# A nanobody against the SOS response associated peptidase

The starting design was a nanobody that lay against a loop of the SOS response associated peptidase (SRAP) from Nitrosomonas, using both its CDRs and its framework. Every structure and effect on binding described here was computed, and none was measured.

Target sequence: MCGGIEYQDQKIYFPQPGASLPVRLRDGNVTWVTWGRRKDEAIGKFPNGGWARLSSIKSGKWKPWHPRPVLIVANRFMEKDQNNESHWIPLDTSMVIQGLLAERDNELRVYVVTIATPLEYAWIHDRWPRLVRDPNPNFCSGSNNCNYSQISNKRS

Starting nanobody: QVQLQESGGGLVQAGGSLRLSCAASGTTFIFDVMGWYRQAPGKERELVAGIHKGGKTNYADSVKSRFTISRDNAKNTVYLQMNSLKPEDTAVYYCAALLLVGGMTDYWGQGTQVTVSS

This is the structural model for those sequences.
């Protein structure tokens, strides 16, 4: 499964202790949130690992953690194949990674939402991060001056 | 007209084996990727195994060591050898293929039922 991301030329490897991901909320600000729950943390507070299957979210299995959709901003993500070789996959500039924000006892964690690997990459890994359209592709930190009209001007 | 035709599905007892085949017709191009997906009732489709024309393979964790994907590039055919079958392997199995020449195009078979009885 997705083992790392690149954000602003910095690589973040999820196995590293204390790994946090850049989460962009509805206001456009980026907040760094701890990735998942590691094996050495207390069992039962959060789901183990750092990935959430889309099917598990849709079936309501995440309801105890008050799940909210968030965006994880990245330029590339990394998957390892069965030979432990790393593949760095670029995101289209209009795309971000779907995250799931989980809450328990006033603590927040972010999980990477996963799907079955698209056929193009089926030879690399069986799970893939869910990629979604970035509603703010021209990143606007704290400013309302971004022009979105060119994204949706394909009208008859 | 490119067509993918699966065969080899059916009913088998737990612990048994099946071999799925998927033959392509209607093209002379070698597919860049071929693979098998499965979907059980009420569940999302999942990747079972994929294989690149260069031979690199990938398997879902749930089937690793029990299933083997292979391909014959000259025949544009992909195979899935399924050993040590379990009831949780019961699903419709779909063959899929990707052709990059002339733009990225994927093709899907109609599916073949695999049922593993306990």
């Amino acid at each position: 499964m997705c083992g790392g991301i690149e954000y602003q030329d910095q690589k973040i490897y999820f196995p590293q202790p204390g790994a946090s991901l850049p989460v962009r909320l509805r206001d456009g600000n980026v907040t760094w949130v701890t990735w998942g729950r590691r094996k050495d943390e207390a069992i039962g507070k959060f789901p183990n690992g750092g990935w959430a299957r889309l099917s598990s979210i849709k079936s309501g299995k995440w309801k105890p953690w008050h799940p909210r959709p968030v965006l994880i901003v990245a330029n590339r993500f990394m998957e390892k194949d069965q030979n432990n070789e790393s593949h760095w996959i670029p995101l289209d500039t209009s795309m971000v990674i779907q995250g799931l924000l989980a809450e328990r006892d006033n603590e927040l964690r972010v999980y990477v939402v996963t799907i079955a690997t698209p056929l193009e990459y089926a030879w690399i890994h069986d799970r893939w991060p869910r990629l979604v359209r970035d509603p703010n592709p021209n990143f606007c930190s704290g400013s309302n001056n971004c022009n979105y009209s060119q994204i949706s001007n394909k009208r008859s | 007209q490119v067509q993918l035709q699966e065969s080899g599905g059916g009913l088998v007892q737990a612990g048994g084996s099946l071999r799925l085949s998927c033959a392509a017709s209607g093209t002379t191009f070698i597919f860049d990727v071929m693979g098998w997906y499965r979907q059980a009732p009420g569940k999302e489709r999942e990747l079972v195994a994929g294989i690149h024309k260069g031979g690199k393979t990938n398997y879902a964790d749930s089937v690793k060591s029990r299933f083997t994907i292979s391909r014959d590039n000259a025949k544009n055919t992909v195979y899935l050898q399924m050993n040590s079958l379990k009831p949780e392997d019961t699903a419709v199995y779909y063959c899929a293929a990707l052709l990059l020449v002339g733009g990225m195009t994927d093709y899907w078979g109609q599916g073949t039922q695999v049922t593993v009885s306990s």

Numbering is sequential along each chain and follows no antibody scheme. The binder's Val33, His52, Lys56 and Asn58 gathered around the target's Trp123, while its CDR3 met Leu119 and Glu120. In the framework, Tyr37 hydrogen-bonded to the target backbone at Thr117 and Leu119, Leu47 rested against Ala122 and Asp126, and Glu44 touched Ser55. Each design was built from the current lead, the best so far, and compared with it.

## The CDR2 face

The first design combined K56S and M104I. The binder's Lys56 had formed salt bridges with the target's Asp81 and Glu85 and touched Trp123, while Met104 lay against Glu120. The pair left the predicted hold on the target looser. Ser56 kept the tryptophan contact but lost both salt bridges, and Ile104 only grazed Glu120. Either loss could have contributed.

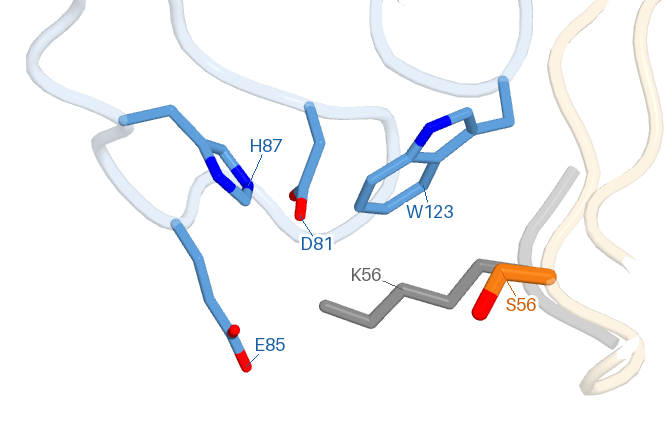
K56S beside target Asp81, Glu85, His87 and Trp123, with the old side chain in gray, the new one in orange and target residues in blue. Here and below, any dashes link polar atoms that lie close in one sampled model; only those that persist from model to model count as bonds in the text.

G50T and Y59S came next. Gly50 had lightly touched the target's Ala122 and Trp123, and Tyr59 had brushed Gln82 and Asp126. This variant was predicted to bind far less tightly than the current lead. It could not be placed reliably on the target, so its contacts were unknown. Crowding at position 50 and loss of the aromatic ring were both possible causes.

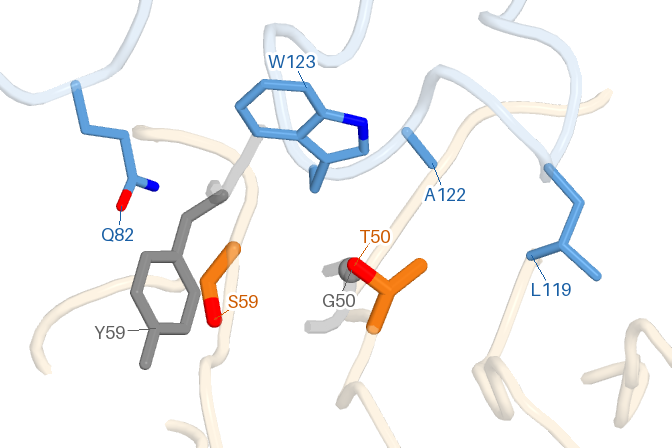
G50T and Y59S with target Gln82, Leu119, Ala122 and Trp123.

G50D changed only that glycine, beside the target's Ala122 and Trp123. Binding was expected to decrease sharply, and no dependable complex emerged. Glycine has no side chain, so it probably allowed the target loop a close approach that left no room for a charged group.

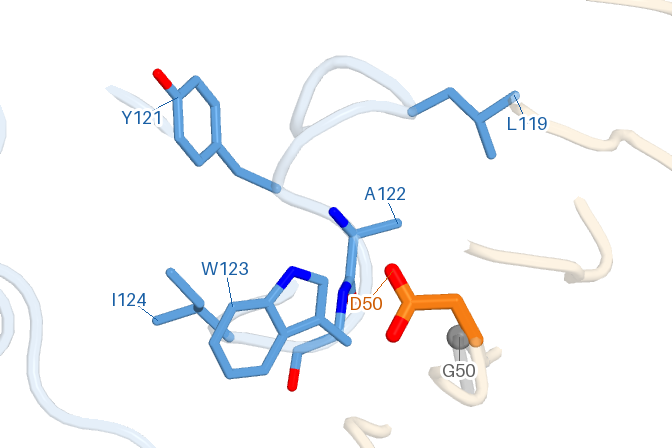
G50D overlaid on the lead's pose, near target Leu119, Ala122 and Trp123.

G50R was paired with I51W, which replaced an isoleucine at the edge of the target's Trp123. The computed change in binding was a large decrease, with the binder's position uncertain. Arginine fared badly here as aspartate had, suggesting a problem of space more than of charge, although the new tryptophan added bulk too.

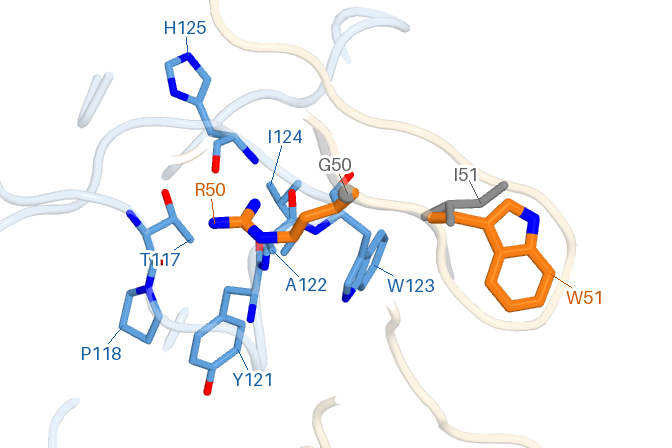
G50R and I51W overlaid on the lead's pose, near target Ala122, Trp123 and Ile124.

G50L put a nonpolar group at the same site, alongside D106E in CDR3, where Asp106 had just reached the target's Leu119. Modelled binding was much weaker, again without a trustworthy pose. The pattern pointed to position 50 and left the effect of Glu106 unresolved.

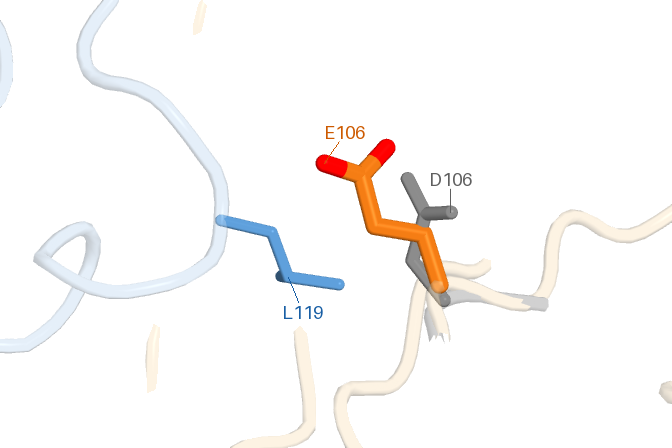
D106E overlaid on the lead's pose, beside target Leu119.

## Around the target's Leu119 and Trp123

I51L and A96I altered the isoleucine bordering the target's Trp123 and an alanine that sat against Leu119. According to the prediction, they made the binder far worse at holding the target. No arrangement was well supported. Leucine is close to isoleucine in size, so the enlargement at position 96 seemed the likelier cause.

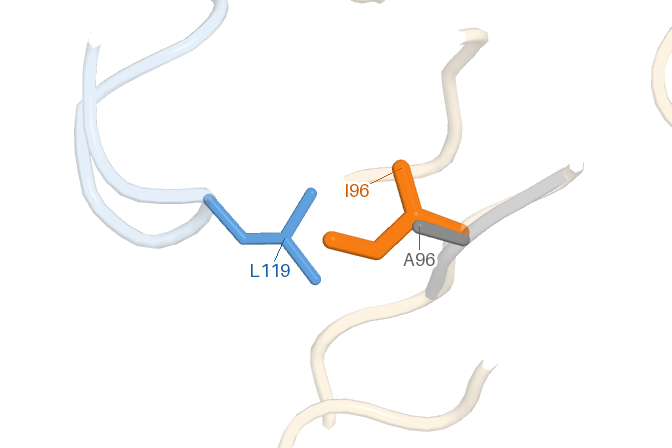
A96I overlaid on the lead's pose, beside target Leu119.

A96Y alone replaced the methyl group facing the target's Leu119 with an aromatic side chain. It left the predicted hold much looser and the binding mode unresolved. The target's leucine probably already filled the space that the ring would have needed.

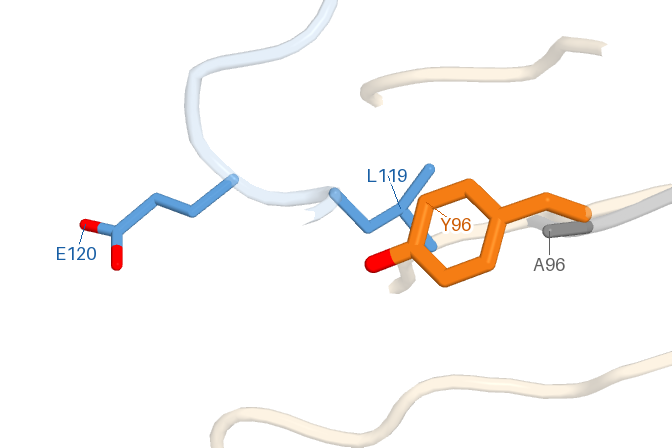
A96Y overlaid on the lead's pose, near target Leu119 and Glu120.

H52F and A96K changed the histidine lying on the target's Trp123 and the alanine against Leu119. The variant was predicted to bind far less tightly and found no convincing fit. A long, charged lysine was consistent with crowding at position 96, so little could be concluded about Phe52.

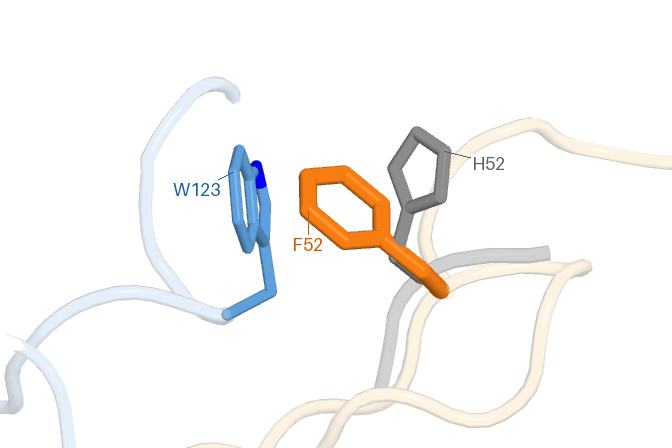
H52F overlaid on the lead's pose, beside target Trp123.

## The CDR loops and their flanks

G54D and V101R replaced two residues with no steady contact with the target. Binding was expected to stay about level with the current lead, which was retained. Neither new side chain engaged the target. The binder's Lys56 lost its salt bridges to Asp81 and Glu85, however, suggesting that these were not essential.

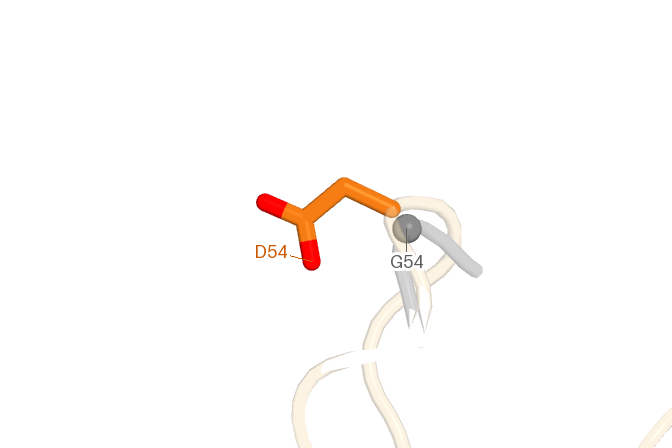
G54D, with no target residue close enough to be drawn.

Y59F removed the hydroxyl from the tyrosine near the target's Gln82 and Asp126, and L98I reshaped a leucine that lay against Leu119 and Glu120. The computed change was a steep decrease in binding, and the complex could not be modelled with confidence. Isoleucine branches nearer the backbone and may have fitted poorly, but the two conservative substitutions were not tested separately.

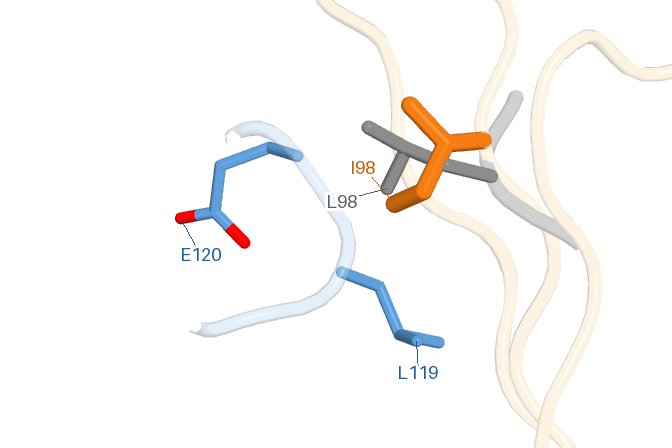
L98I beside target Leu119 and Glu120.

I51K and N58V followed. Ile51 had only skimmed the target's Trp123. Asn58 had hydrogen-bonded to Gln82 and to the backbone of Ala122 and His125, and had lain along Trp123, Ile124 and His125. Modelled binding was stronger, and this design became the current lead. Val58 gave up the hydrogen bonds but nestled against Gln82, Trp123, Ile124 and His125, while Lys51 brushed Ala122. A compact nonpolar side chain may have suited this partly hydrophobic patch better than an amide, though the gain belonged to the pair.

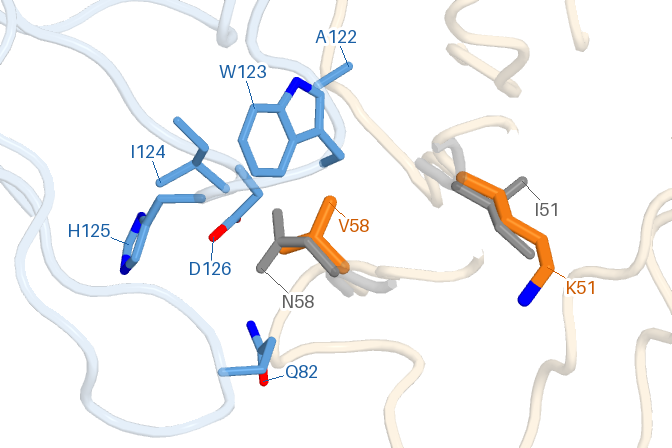
N58V and I51K with target Gln82 and the stretch from Ala122 to Asp126.

## CDR3 against Leu119 and Glu120

A96G and M104K changed the alanine against the target's Leu119 and the methionine against Glu120. According to the prediction, they made the binder better at holding the target, and both were carried forward. Lys104 kept the contact with Glu120 and added a salt bridge to it. Gly96 scarcely reached Leu119, but the binder's Tyr37 and Trp108 now closed against that leucine. Removing the methyl may have let it settle between the aromatic rings, and either this or the charge pair could explain the gain.

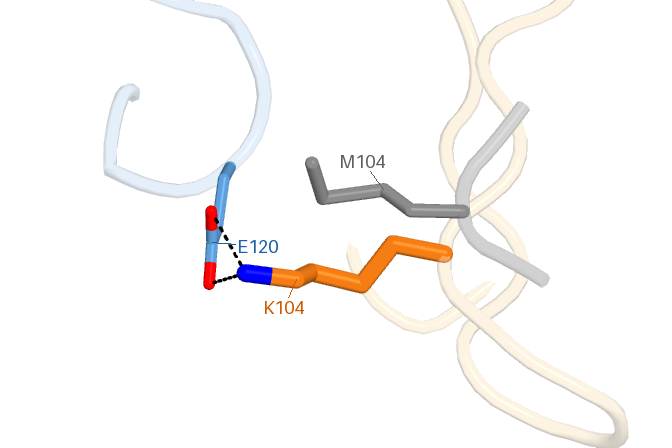
M104K beside target Glu120.

D106E was then made alone, at an aspartate that by now rested against the target's Leu119. It left the predicted hold tighter and gave a new lead. Glu106 touched the same leucine and gained no new partner, so the contacts did not explain the improvement. The result did strengthen the suspicion that G50L had caused the poor showing of their earlier pairing.

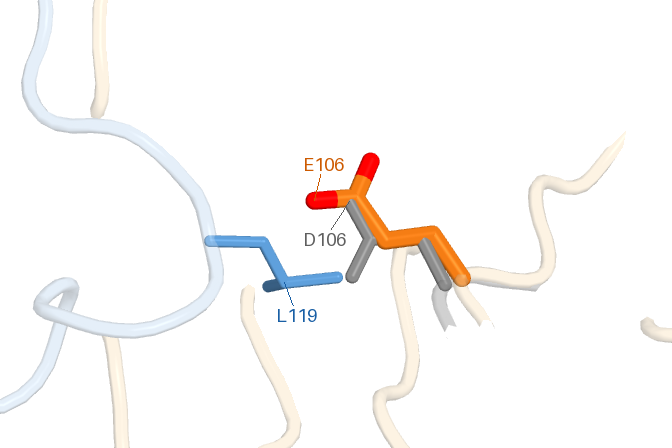
D106E beside target Leu119.

## Both ends of the target loop

V58A and L98H altered the valine, which in the current lead spanned the target's Ala122 to Asp126, and the leucine on Leu119 and Glu120. The variant was predicted to bind about as tightly as the lead and was not adopted. Ala58 still touched Trp123, Ile124 and His125, and His98 kept both of the leucine's partners. The binder's Lys104 lost its contact and salt bridge with Glu120, and its Asp61 came near the like-charged Asp126. The contacts did not show why these changes cost so little.

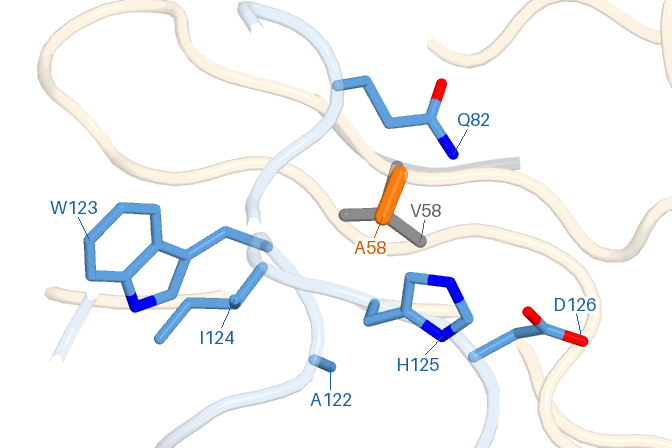
V58A with target Gln82 and the stretch from Ala122 to Asp126.

G96F and E106A changed two neighbors of the target's Leu119: the glycine that grazed it and the glutamate that lay against it. Binding was expected to decrease greatly, and no reliable placement was found. Phenylalanine probably crowded the leucine, like the other large residues at position 96, though shortening Glu106 may have added to the loss.

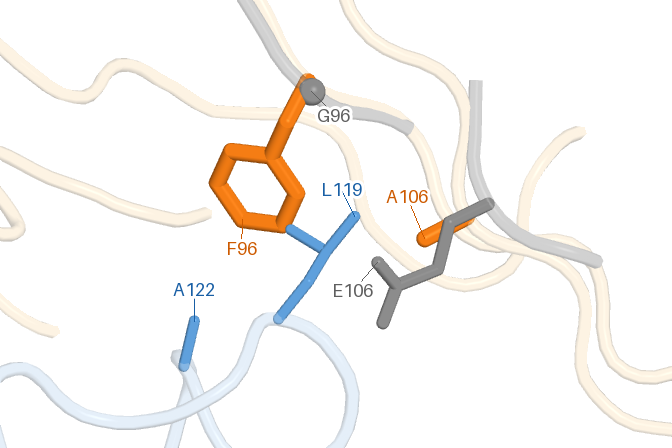
E106A and G96F overlaid on the lead's pose, near target Leu119 and Ala122.

G50I and L98M replaced the glycine, now just touching the target's Ala122, and the leucine against Leu119 and Glu120. The computed change in binding was a large decrease, with no settled pose. This matched every other replacement of Gly50 and said little about Met98.

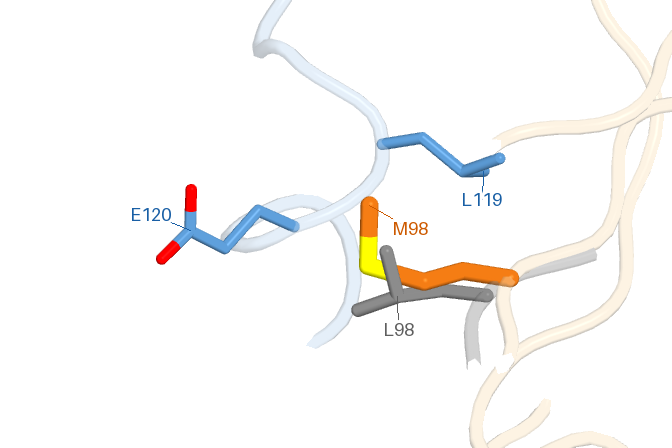
L98M beside target Leu119 and Glu120.

V33A shortened the valine on the target's Trp123, while E106D restored aspartate beside Leu119. Modelled binding was far weaker, and the binder's orientation was uncertain. The previous lead had carried Asp106 and differed from this design only at position 33. Much of the loss therefore probably came from removing the valine's nonpolar support for the tryptophan.

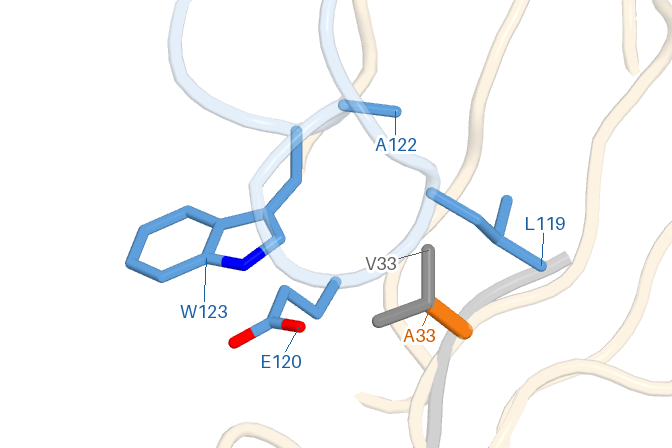
V33A with target Leu119, Glu120, Ala122 and Trp123.

V58I enlarged the valine along the target's Ala122 to Asp126, and E106R reversed the charge beside Leu119. According to the prediction, they made the binder much worse at holding the target, and no credible complex remained. Isoleucine may have overfilled its site, or arginine may have been too large or unsuitably charged, but the effects could not be separated.

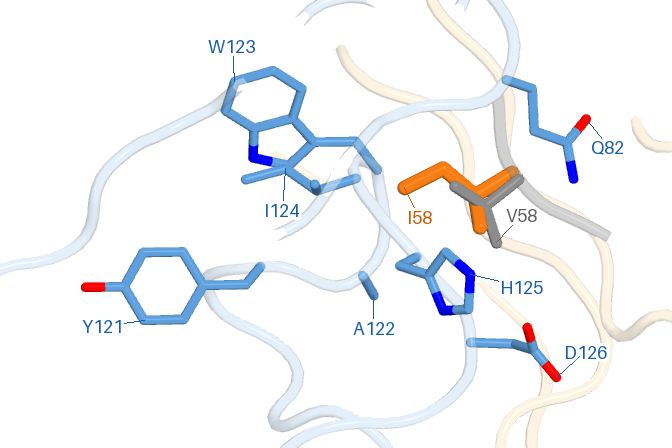
V58I overlaid on the lead's pose, with target Gln82 and the stretch from Tyr121 to Asp126.

## The resulting complex

The best design overall carried I51K, N58V, A96G, M104K and D106E. It was predicted to bind far better than the starting nanobody, with a confidently modelled interface.

Final nanobody: QVQLQESGGGLVQAGGSLRLSCAASGTTFIFDVMGWYRQAPGKERELVAGKHKGGKTVYADSVKSRFTISRDNAKNTVYLQMNSLKPEDTAVYYCGALLLVGGKTEYWGQGTQVTVSS

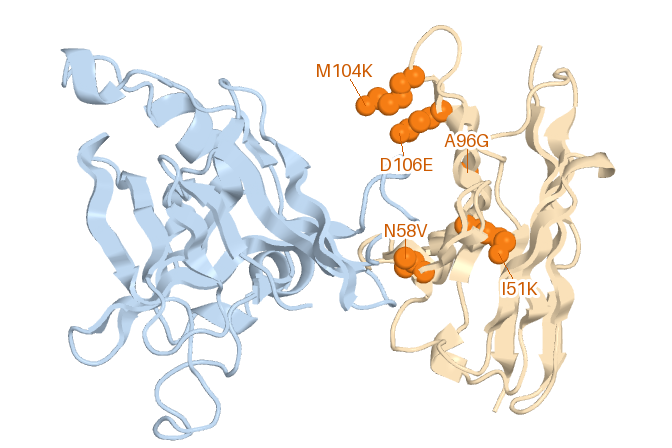
The whole final complex, with the target in pale blue, the binder in pale orange and the side chains that differ from the start as orange spheres.

## What the target wants from a binder

The predictions favor a close fit around two hydrophobic target residues, Leu119 and Trp123. Leu119 is best accommodated by glycine at binder position 96, with Tyr37, Leu98, Glu106 and Trp108 around it, and Tyr37 also hydrogen-bonds to the target backbone. Trp123 is met by Val33, His52, Lys56 and a compact nonpolar residue at 58, while Leu47 covers Ala122 and Asp126.

Lysines at binder positions 56 and 104 complement the target's Asp81, Glu85 and Glu120, although each lost its salt bridges in some design with little predicted cost. The predictions argue most strongly against any side chain at position 50 or a large one at 96, and they also disfavor trimming Val33. Tyr59 and Leu98 call for caution, since even conservative changes made together at these positions greatly weakened predicted binding.